# Designing a nanobody against a Staphylococcus aureus DUF1542 domain-containing protein

Target, the DUF1542 domain-containing protein: NQTDDQVDTTTNQAGNAIDNVEAEVVIKPKAIADIEKAVKEKQQQLDNSLDSTDNEKEVASQALAKEKEKALAAIDQAQTNSQVNQAATNGVSAIKIIQPETKVKPAAREKINQKANELRAKINQDKEATAEERQVALDKINEFVNQAMTDITNNRTNQQVDDTTSQALDSIALVTPDHIVRAA

Starting nanobody, numbered sequentially along its chain: DVQLQESGGGSVQAGGSLTLSCTASGLILSIFAMGWYRQAPGKERELIATIFSSGSTAYKDSVQGRFIITRDNTGDNTKSTVTLQMNRLKPEDTAVYYCNTYGRGLSGNTWGQGTRVTVSS

The predicted pose of the binder on its target:
């Protein structure tokens, strides 16, 4: 433990060097923290997306990891405050534009809708059924489609979406209007 | 998430009847659709009957009028029993019968071992 004079003299001579070192240390750690915050927030956005499957999110997460590495390397190599700030700004911007693909779930929903519309048309042309019997069948199709759309929203993987789609198409295909057996 | 147990299979002569049972547990099952599938030798698994949470049912043409799907949610809400009453059985009904549910995160990964039904001439 130094005396007050030794501390004052050491602090004064080290003060200029410490100020320069602390400025670089504060600016680069702050820039790194900004990158890590952006990465964490983007990863949470990806994890919470219901429009993408885990397979689609993984591709986006890999892109996120690469942008993080690129941004951290640029911050490490920067030699001026302006270069550090630019590296952080560029890195945050590149991270913020990352989005996962959203193709599997919309394609599944479209396939289900197309099949449902085909069957609705067939039901509407059923001359053996009354209007009320046709409407009961149409209501069942709507119920099955609504359940399927909910299931696809909650599916996590491509395989789960494919399985849900196949099961929905099979269930919808079972729906026909009653033709009441009046002699039985 | 969901545990499925099929039972009630066996051998029966044509014209006979069997009742299959499926117990599903692990979530509140009164809010999910449930269905029976079957897989005959050398054929793909096919959906033959479904019952939705509303009680609405649908049947494949080949079993319409002979098979009846019902749901019994007695006990707590974490278990549900779905039955398939199979009447006037035919040799072409010979298959392994499976139940499944159309709930959140369940497709493709919730199949049980199934229960074998053999219908002899």
């Amino acid at each position: 433990n130094q005396t007050d004079d030794q501390v004052d003299t050491t602090t004064n001579q080290a003060g200029n060097a410490i100020d320069n070192v602390e400025a670089e240390v504060v600016i680069k750690p702050k820039a790194i923290a900004d990158i890590e915050k952006a990465v964490k927030e983007k990863q949470q956005q990806l994890d919470n997306s219901l429009d993408s499957t885990d397979n689609e999110k993984e591709v986006a997460s890999q892109a996120l990891a690469k942008e993080k590495e690129k941004a951290l390397a640029a911050i490490d190599q920067a030699q001026t405050n302006s270069q550090v700030n630019q590296a952080a700004t560029n890195g945050v911007s590149a991270i913020k534009i990352i989005q996962p693909e959203t193709k599997v779930k919309p394609a599944a929903r479209e396939k289900i809708n197309q099949k449902a519309n085909e069957l609705r048309a067939k039901i509407n042309q059923d001359k053996e059924a009354t209007a009320e019997e046709r409407q009961v069948a149409l209501d069942k199709i709507n119920e099955f489609v609504n359940q399927a759309m909910t299931d696809i929203t909650n599916n996590r993987t491509n395989q789960q979406v494919d399985d849900t789609t196949s099961q929905a198409l099979d269930s919808i295909a079972l729906v026909t209007p009653d033709h009441i057996v009046r002699a039985a | 998430d969901v545990q499925l147990q099929e039972s009630g299979g066996g051998s029966v002569q044509a014209g006979g009847s069997l009742t299959l049972s499926c117990t599903a547990s692990g979530l509140i099952l009164s809010i999910f659709a449930m269905g029976w599938y079957r897989q005959a030798p050398g054929k793909e698994r096919e959906l033959i009957a479904t019952i939705f949470s509303s009680g609405s049912t649908a049947y494949k043409d080949s079993v319409q009028g002979r098979f009846i799907i019902t749901r019994d949610n007695t006990g707590d809400n974490t278990k549900s029993t779905v039955t398939l009453q199979m009447n006037r059985l035919k040799p072409e009904d010979t298959a392994v019968y499976y139940c499944n549910t159309y709930g959140r995160g369940l497709s493709g990964n919730t199949w049980g071992q199934g229960t074998r039904v053999t219908v002899s001439s």

All structures and binding outcomes here are computed predictions, not measurements.

## CDR3, CDR2 and the target's helices

Trial 1. What happens on changing the binder's tyrosine 102 to tryptophan, in CDR3?

Result: Predicted binding is improved, and this design becomes the running best. Both rings rest against the target's Gln167, and the binder's Ser107 now meets the target's Gln160. The larger indole probably covers more of the helical surface.

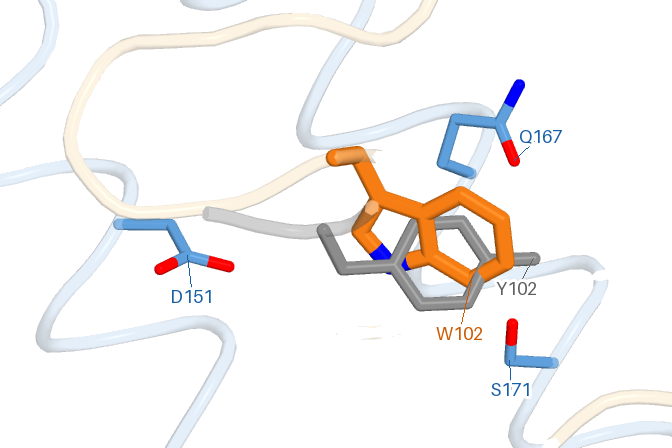
Tyrosine 102 to tryptophan near target Asp151, Gln167 and Ser171, with the old side chain gray, the new one orange and target residues blue. These views use one predicted model apiece and draw its polar contacts as dashes; the discussion ignores those that don't recur across predictions.

Trial 2. How does CDR2 respond to changing serine 56 to proline and threonine 57 to isoleucine?

Result: The variant scores far below the running best. Ser56 had hydrogen-bonded to the target's Glu143, and the backbone of Thr57 to the target's Lys140. Now no reliable binding arrangement emerges. Proline lacks a hydroxyl and constrains the backbone, which could disturb both bonds, but neither change is tested alone.

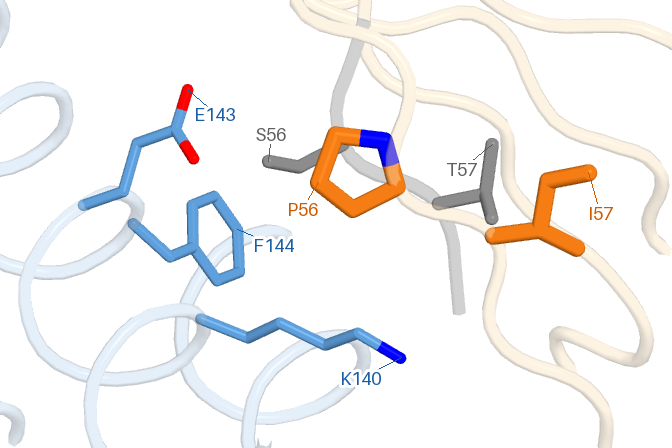
Serine 56 to proline and threonine 57 to isoleucine, with target Lys140, Glu143 and Phe144.

## CDR1 and the neighboring loops

Trial 3. What follows from changing alanine 33 to leucine in CDR1?

Result: Computed binding goes down. Ala33 grazed the target's Gln147, whereas leucine finds no lasting partner. The binder's Gly108 gains a backbone hydrogen bond to target Gln167, but its Phe52, Ser54 and Ser107 lose hold of target Ser171, Glu143 and Gln160, respectively. The added bulk seems to unsettle the other loops.

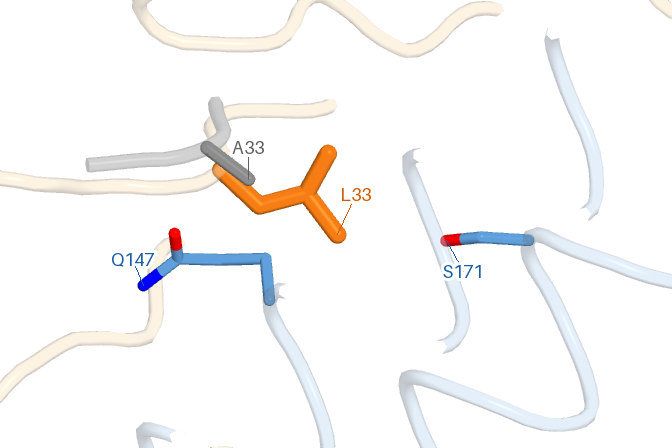
Alanine 33 to leucine, with target Gln147 and Ser171.

Trial 4. What if isoleucine 31 goes to asparagine in CDR1, with glycine 103 to serine and glycine 105 to leucine in CDR3?

Result: The combination is predicted to be deleterious. Position 31 has no stable target contact with either residue. Both glycines had brushed the target's Asp151, with Gly105 also near its Asn154, Asn155 and Gln160, and their replacements keep none of this. Glycine may permit a close approach, though the effects cannot be separated.

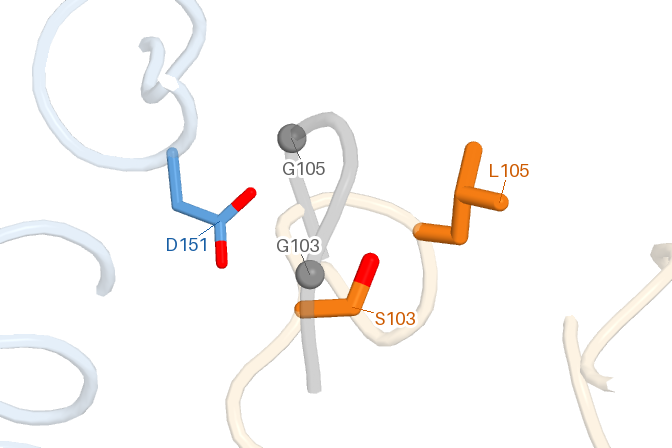
Glycine 105 to leucine and glycine 103 to serine near target Asp151, with the old binder overlaid on the new pose.

Trial 5. What comes of changing isoleucine 31 to threonine, together with tyrosine 59 to histidine in CDR2?

Result: Predicted binding is essentially unchanged, and the running best stays. Thr31 picks up a faint contact with the target's Gln147, while His59 skims the target's Leu174 as tyrosine did. Such glancing contacts probably contribute little.

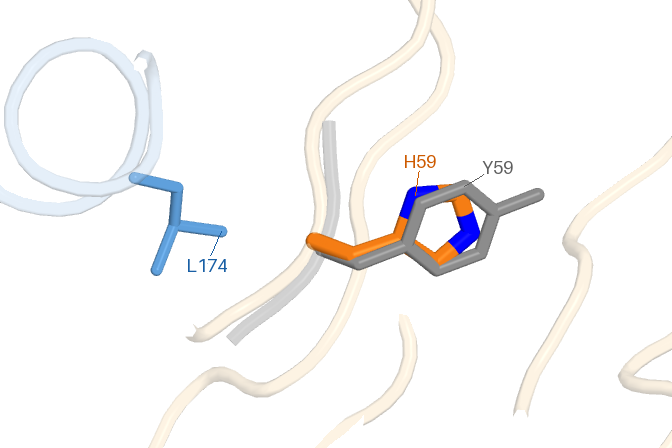
Tyrosine 59 to histidine, with target Leu174.

## The surface around the target's Phe144

Trial 6. How does the binder fare with phenylalanine 52 to leucine and alanine 58 to leucine in CDR2, plus asparagine 109 to arginine in CDR3?

Result: Predicted affinity increases, and all three changes enter the running best. Leu52 keeps the target's Phe144 and Gln147 while trading Ser171 for Glu143. Leu58 extends alanine's contacts with target Phe144 and Leu174 to Ser171 and Val175, a largely nonpolar patch suited to its side chain. Arg109 only grazes target Gln159 and Asp163, where asparagine sat against Asp163.

The binder also repositions. Its Ile31 backbone bonds to target Gln147 and its Phe32 meets target Asp151 and Asn154, while its Ser54 and Ser107 lose their links to target Glu143 and Gln160. No single change can take the credit.

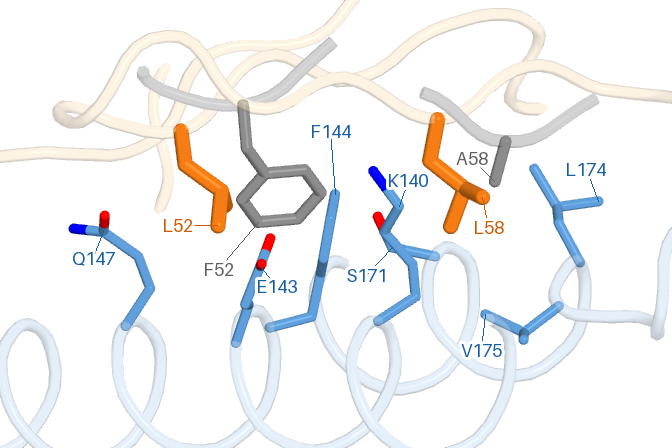
Alanine 58 to leucine and phenylalanine 52 to leucine, with target Lys140, Glu143, Phe144, Gln147, Ser171, Leu174 and Val175.

Trial 7. What is the effect of leucine 52 to phenylalanine with glycine 105 to alanine?

Result: Computed binding goes down sharply. Leu52 had lain against the target's Glu143, Phe144 and Gln147, and the Gly105 backbone had bonded to its Gln160. The variant cannot be placed with confidence, and added bulk at either position could be responsible.

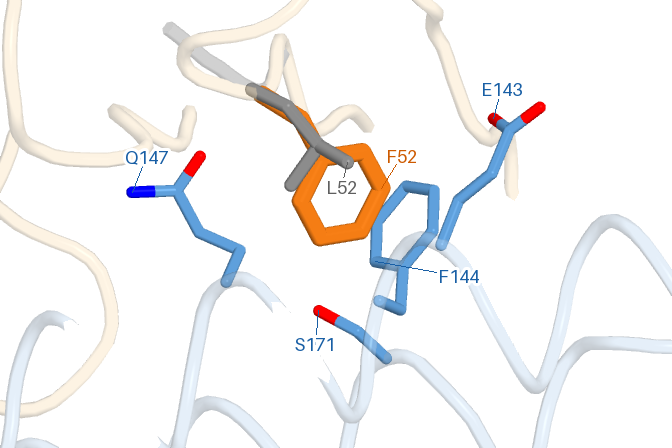
Leucine 52 to phenylalanine, overlaid on the earlier design's pose, with target Glu143, Phe144, Gln147 and Ser171.

Trial 8. And serine 56 to leucine, combined with arginine 109 to asparagine?

Result: This pair scores below the running best. Ser56 had hydrogen-bonded to the target's Lys140 and Glu143. Leucine touches both, along with Phe144, but its side chain cannot form such bonds. Asn109 keeps only a light contact with target Asp163.

The binder's Ser54 regains its bond to target Glu143, but its Thr57 and Ala33 lose backbone bonds to target Lys140 and Asp151, and its Phe32 leaves target Asn154. A nonpolar group beside two charged residues is a plausible, though unproven, cause.

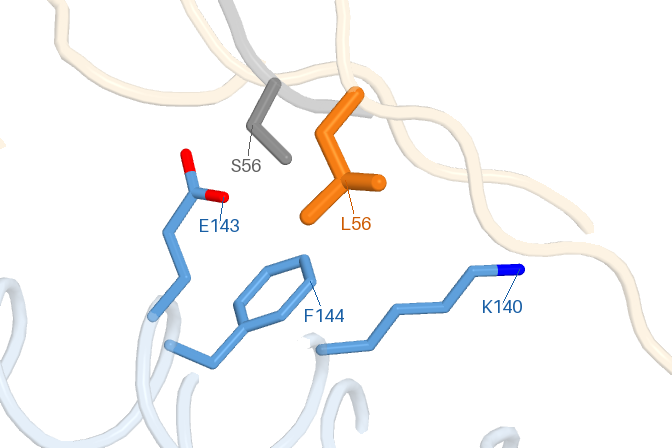
Serine 56 to leucine, with target Lys140, Glu143 and Phe144.

Trial 9. What does alanine 33 to leucine do in the current running best?

Result: It is predicted to be neutral and is not kept. Ala33 had touched the target's Gln147 and bonded through its backbone to Asp151, whereas Leu33 reaches Phe144 as the binder shifts. The binder's Phe32 moves from target Asp151 and Asn154 to Glu143, Phe144 and Gln147, and its Ile31 loses the bond to target Gln147. Gains and losses appear to cancel.

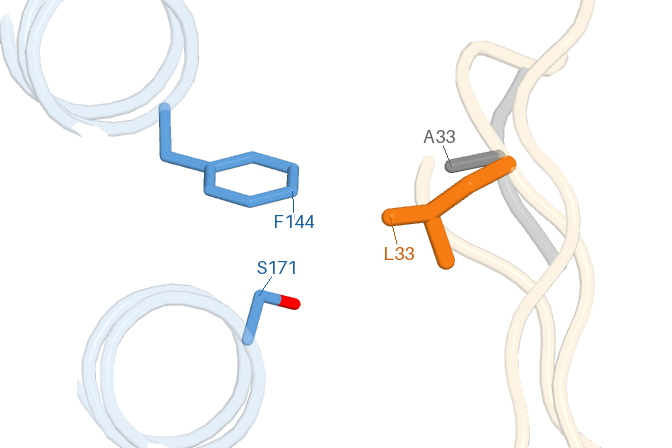
Alanine 33 to leucine near target Phe144 and Ser171, with the old binder overlaid on the new pose.

## The CDR3 edge and the central contacts

Trial 10. What happens with leucine 106 to proline and arginine 109 to asparagine, both in CDR3?

Result: The pair scores above the running best and is carried forward. Leu106 had brushed the target's Gln160, and Arg109 its Gln159 and Asp163. Neither replacement makes a lasting contact, so contacts do not explain the gain. Proline might stiffen the loop usefully, but it is not tested alone.

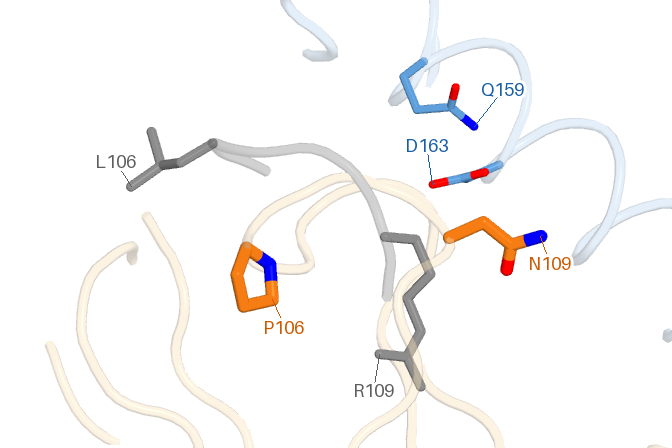
Leucine 106 to proline and arginine 109 to asparagine near target Gln159 and Asp163, with the old binder overlaid on the new pose.

Trial 11. How does leucine 52 to phenylalanine behave by itself?

Result: Predicted affinity decreases steeply. The ring keeps the target's Phe144 but exchanges Glu143 and Gln147 for Lys140, and the binder is displaced. Its Phe32 leaves target Asp151 and Asn154 for Gln147, which its Ala33 no longer rests against. Phenylalanine was accommodated in the starting design, so the ring probably clashes with the newer arrangement rather than with the target in general.

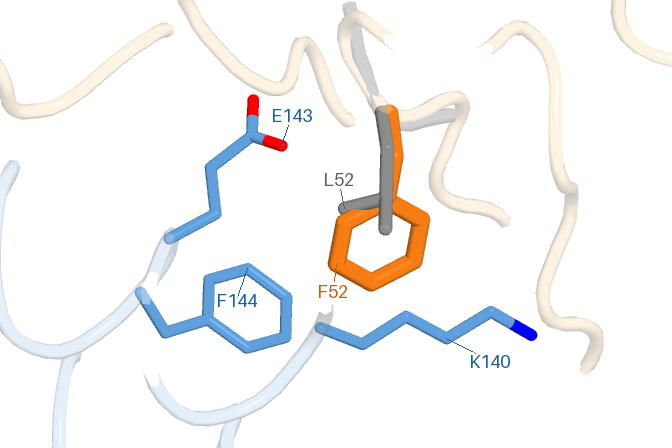
Leucine 52 to phenylalanine near target Lys140, Glu143 and Phe144, with the old binder overlaid on the new pose.

Trial 12. What about alanine 33 to leucine with Pro106 in place?

Result: Predicted binding is about unchanged, so alanine stays. Leu33 again gives up the target's Gln147 and Asp151 for Phe144. The binder slides, taking its Phe32 from target Asp151 and Asn154 to Glu143, Phe144 and Gln147, and its framework Leu47 off target Ser171. This looks like another even trade.

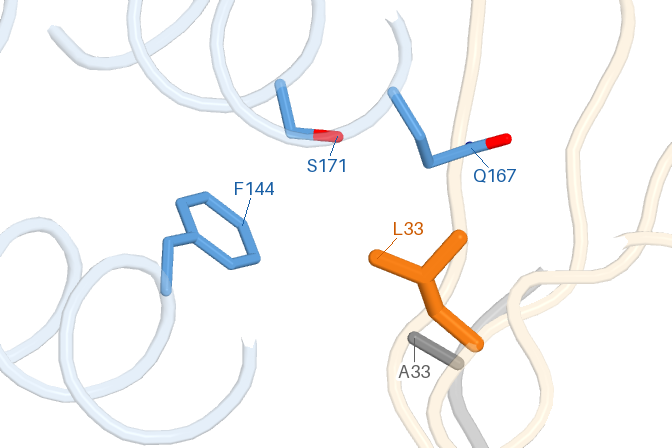
Alanine 33 to leucine near target Phe144, Gln167 and Ser171, with the old binder overlaid on the new pose.

Trial 13. What results from leucine 52 to phenylalanine, glycine 105 to alanine and asparagine 109 to arginine together?

Result: Predicted binding is greatly reduced, and no dependable placement emerges. Of the three original residues, only Leu52 had steady contacts, with the target's Glu143, Phe144 and Gln147. Given trial 11, phenylalanine could account for the drop, though the other changes may contribute.

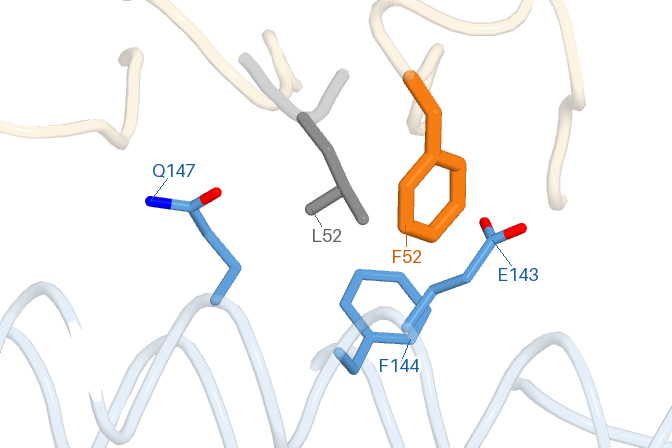
Leucine 52 to phenylalanine, with target Glu143, Phe144 and Gln147.

Trial 14. What if leucine 58 goes to asparagine, along with asparagine 109 to arginine?

Result: The pair is predicted to be neutral and is not adopted. Asn58 keeps the target's Phe144 and Leu174, loses Val175 and hydrogen-bonds to the backbone of Ser171. The binder's Ser56 loses its bond to target Lys140, and position 109 still has no stable partner. The new bond may offset the lost contacts.

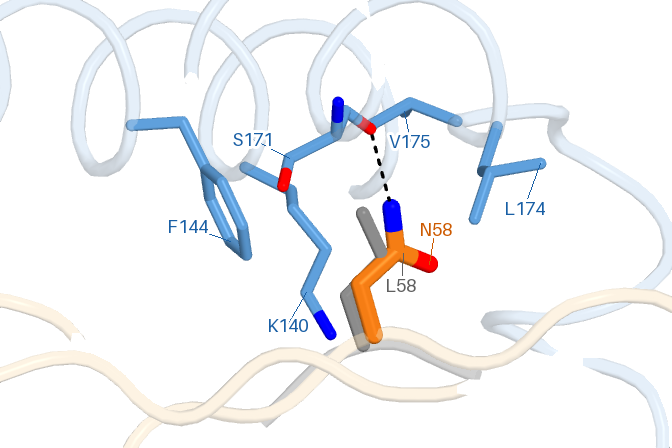
Leucine 58 to asparagine, with target Lys140, Phe144, Ser171, Leu174 and Val175.

Trial 15. What does changing asparagine 100 to glutamine in CDR3 do?

Result: Computed binding stays about level, and the running best is retained. The longer side chain turns a slight touch on the target's Gln167 into a hydrogen bond. That bond may merely replace one made with water.

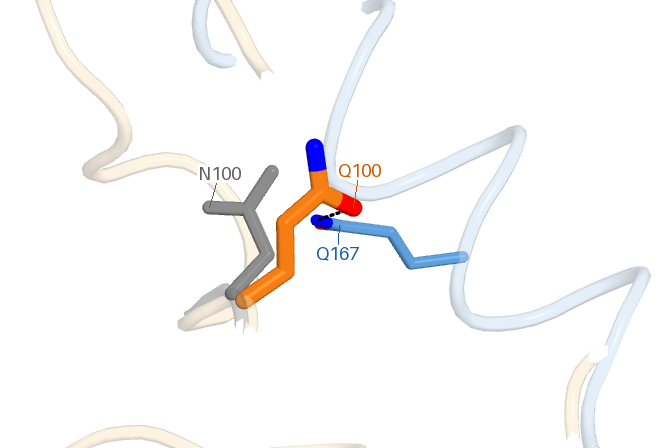
Asparagine 100 to glutamine, with target Gln167.

## What the predictions favor

The overall best design comes from trial 10 and scores far above the start, with a confidently predicted interface. It carries tyrosine 102 to tryptophan, phenylalanine 52 to leucine, alanine 58 to leucine and leucine 106 to proline.

Final sequence: DVQLQESGGGSVQAGGSLTLSCTASGLILSIFAMGWYRQAPGKERELIATILSSGSTLYKDSVQGRFIITRDNTGDNTKSTVTLQMNRLKPEDTAVYYCNTWGRGPSGNTWGQGTRVTVSS

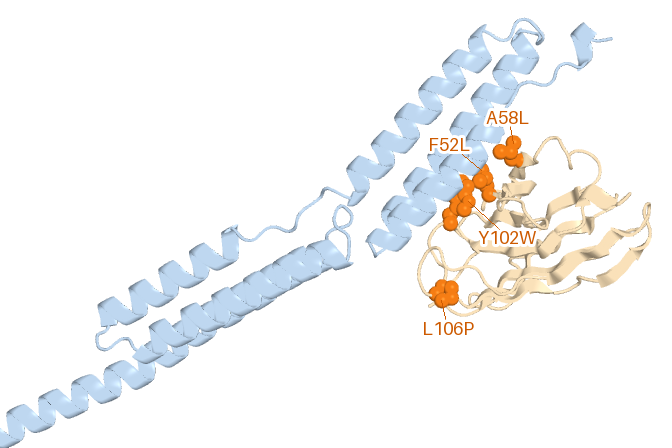
The whole final complex, with the target pale blue, the binder pale orange and the side chains that differ from the start as orange spheres.

The predictions favor surrounding the target's Phe144 with well-fitted side chains. Binder position 102 suits tryptophan, which spans target Phe144, Gln147, Ala148, Thr164, Gln167 and Ala168. Position 52 prefers leucine in this arrangement. Position 58 takes leucine or, apparently, asparagine, and framework Leu47 and Lys60 help it cover target Leu174.

Hydrogen bonds surround this core. The binder's Ser56 and Thr57 engage the target's charged Lys140 and Glu143 edge, its Ile31 and Ser53 bond to target Gln147, and its Thr50 to target Ser171. Backbone bonds join binder Ala33 to target Asp151, and binder Thr101 and Gly103 to target Gln167. Proline at binder position 106 belongs to the favored design without a steady contact of its own.

Above all, the predictions argue against restoring phenylalanine at binder position 52 once Leu58 is present. Leucine at 33 offers no predicted gain. Replacing the binder's Ser56, Gly103 or Gly105 also looks risky, although those changes are only tested in combination.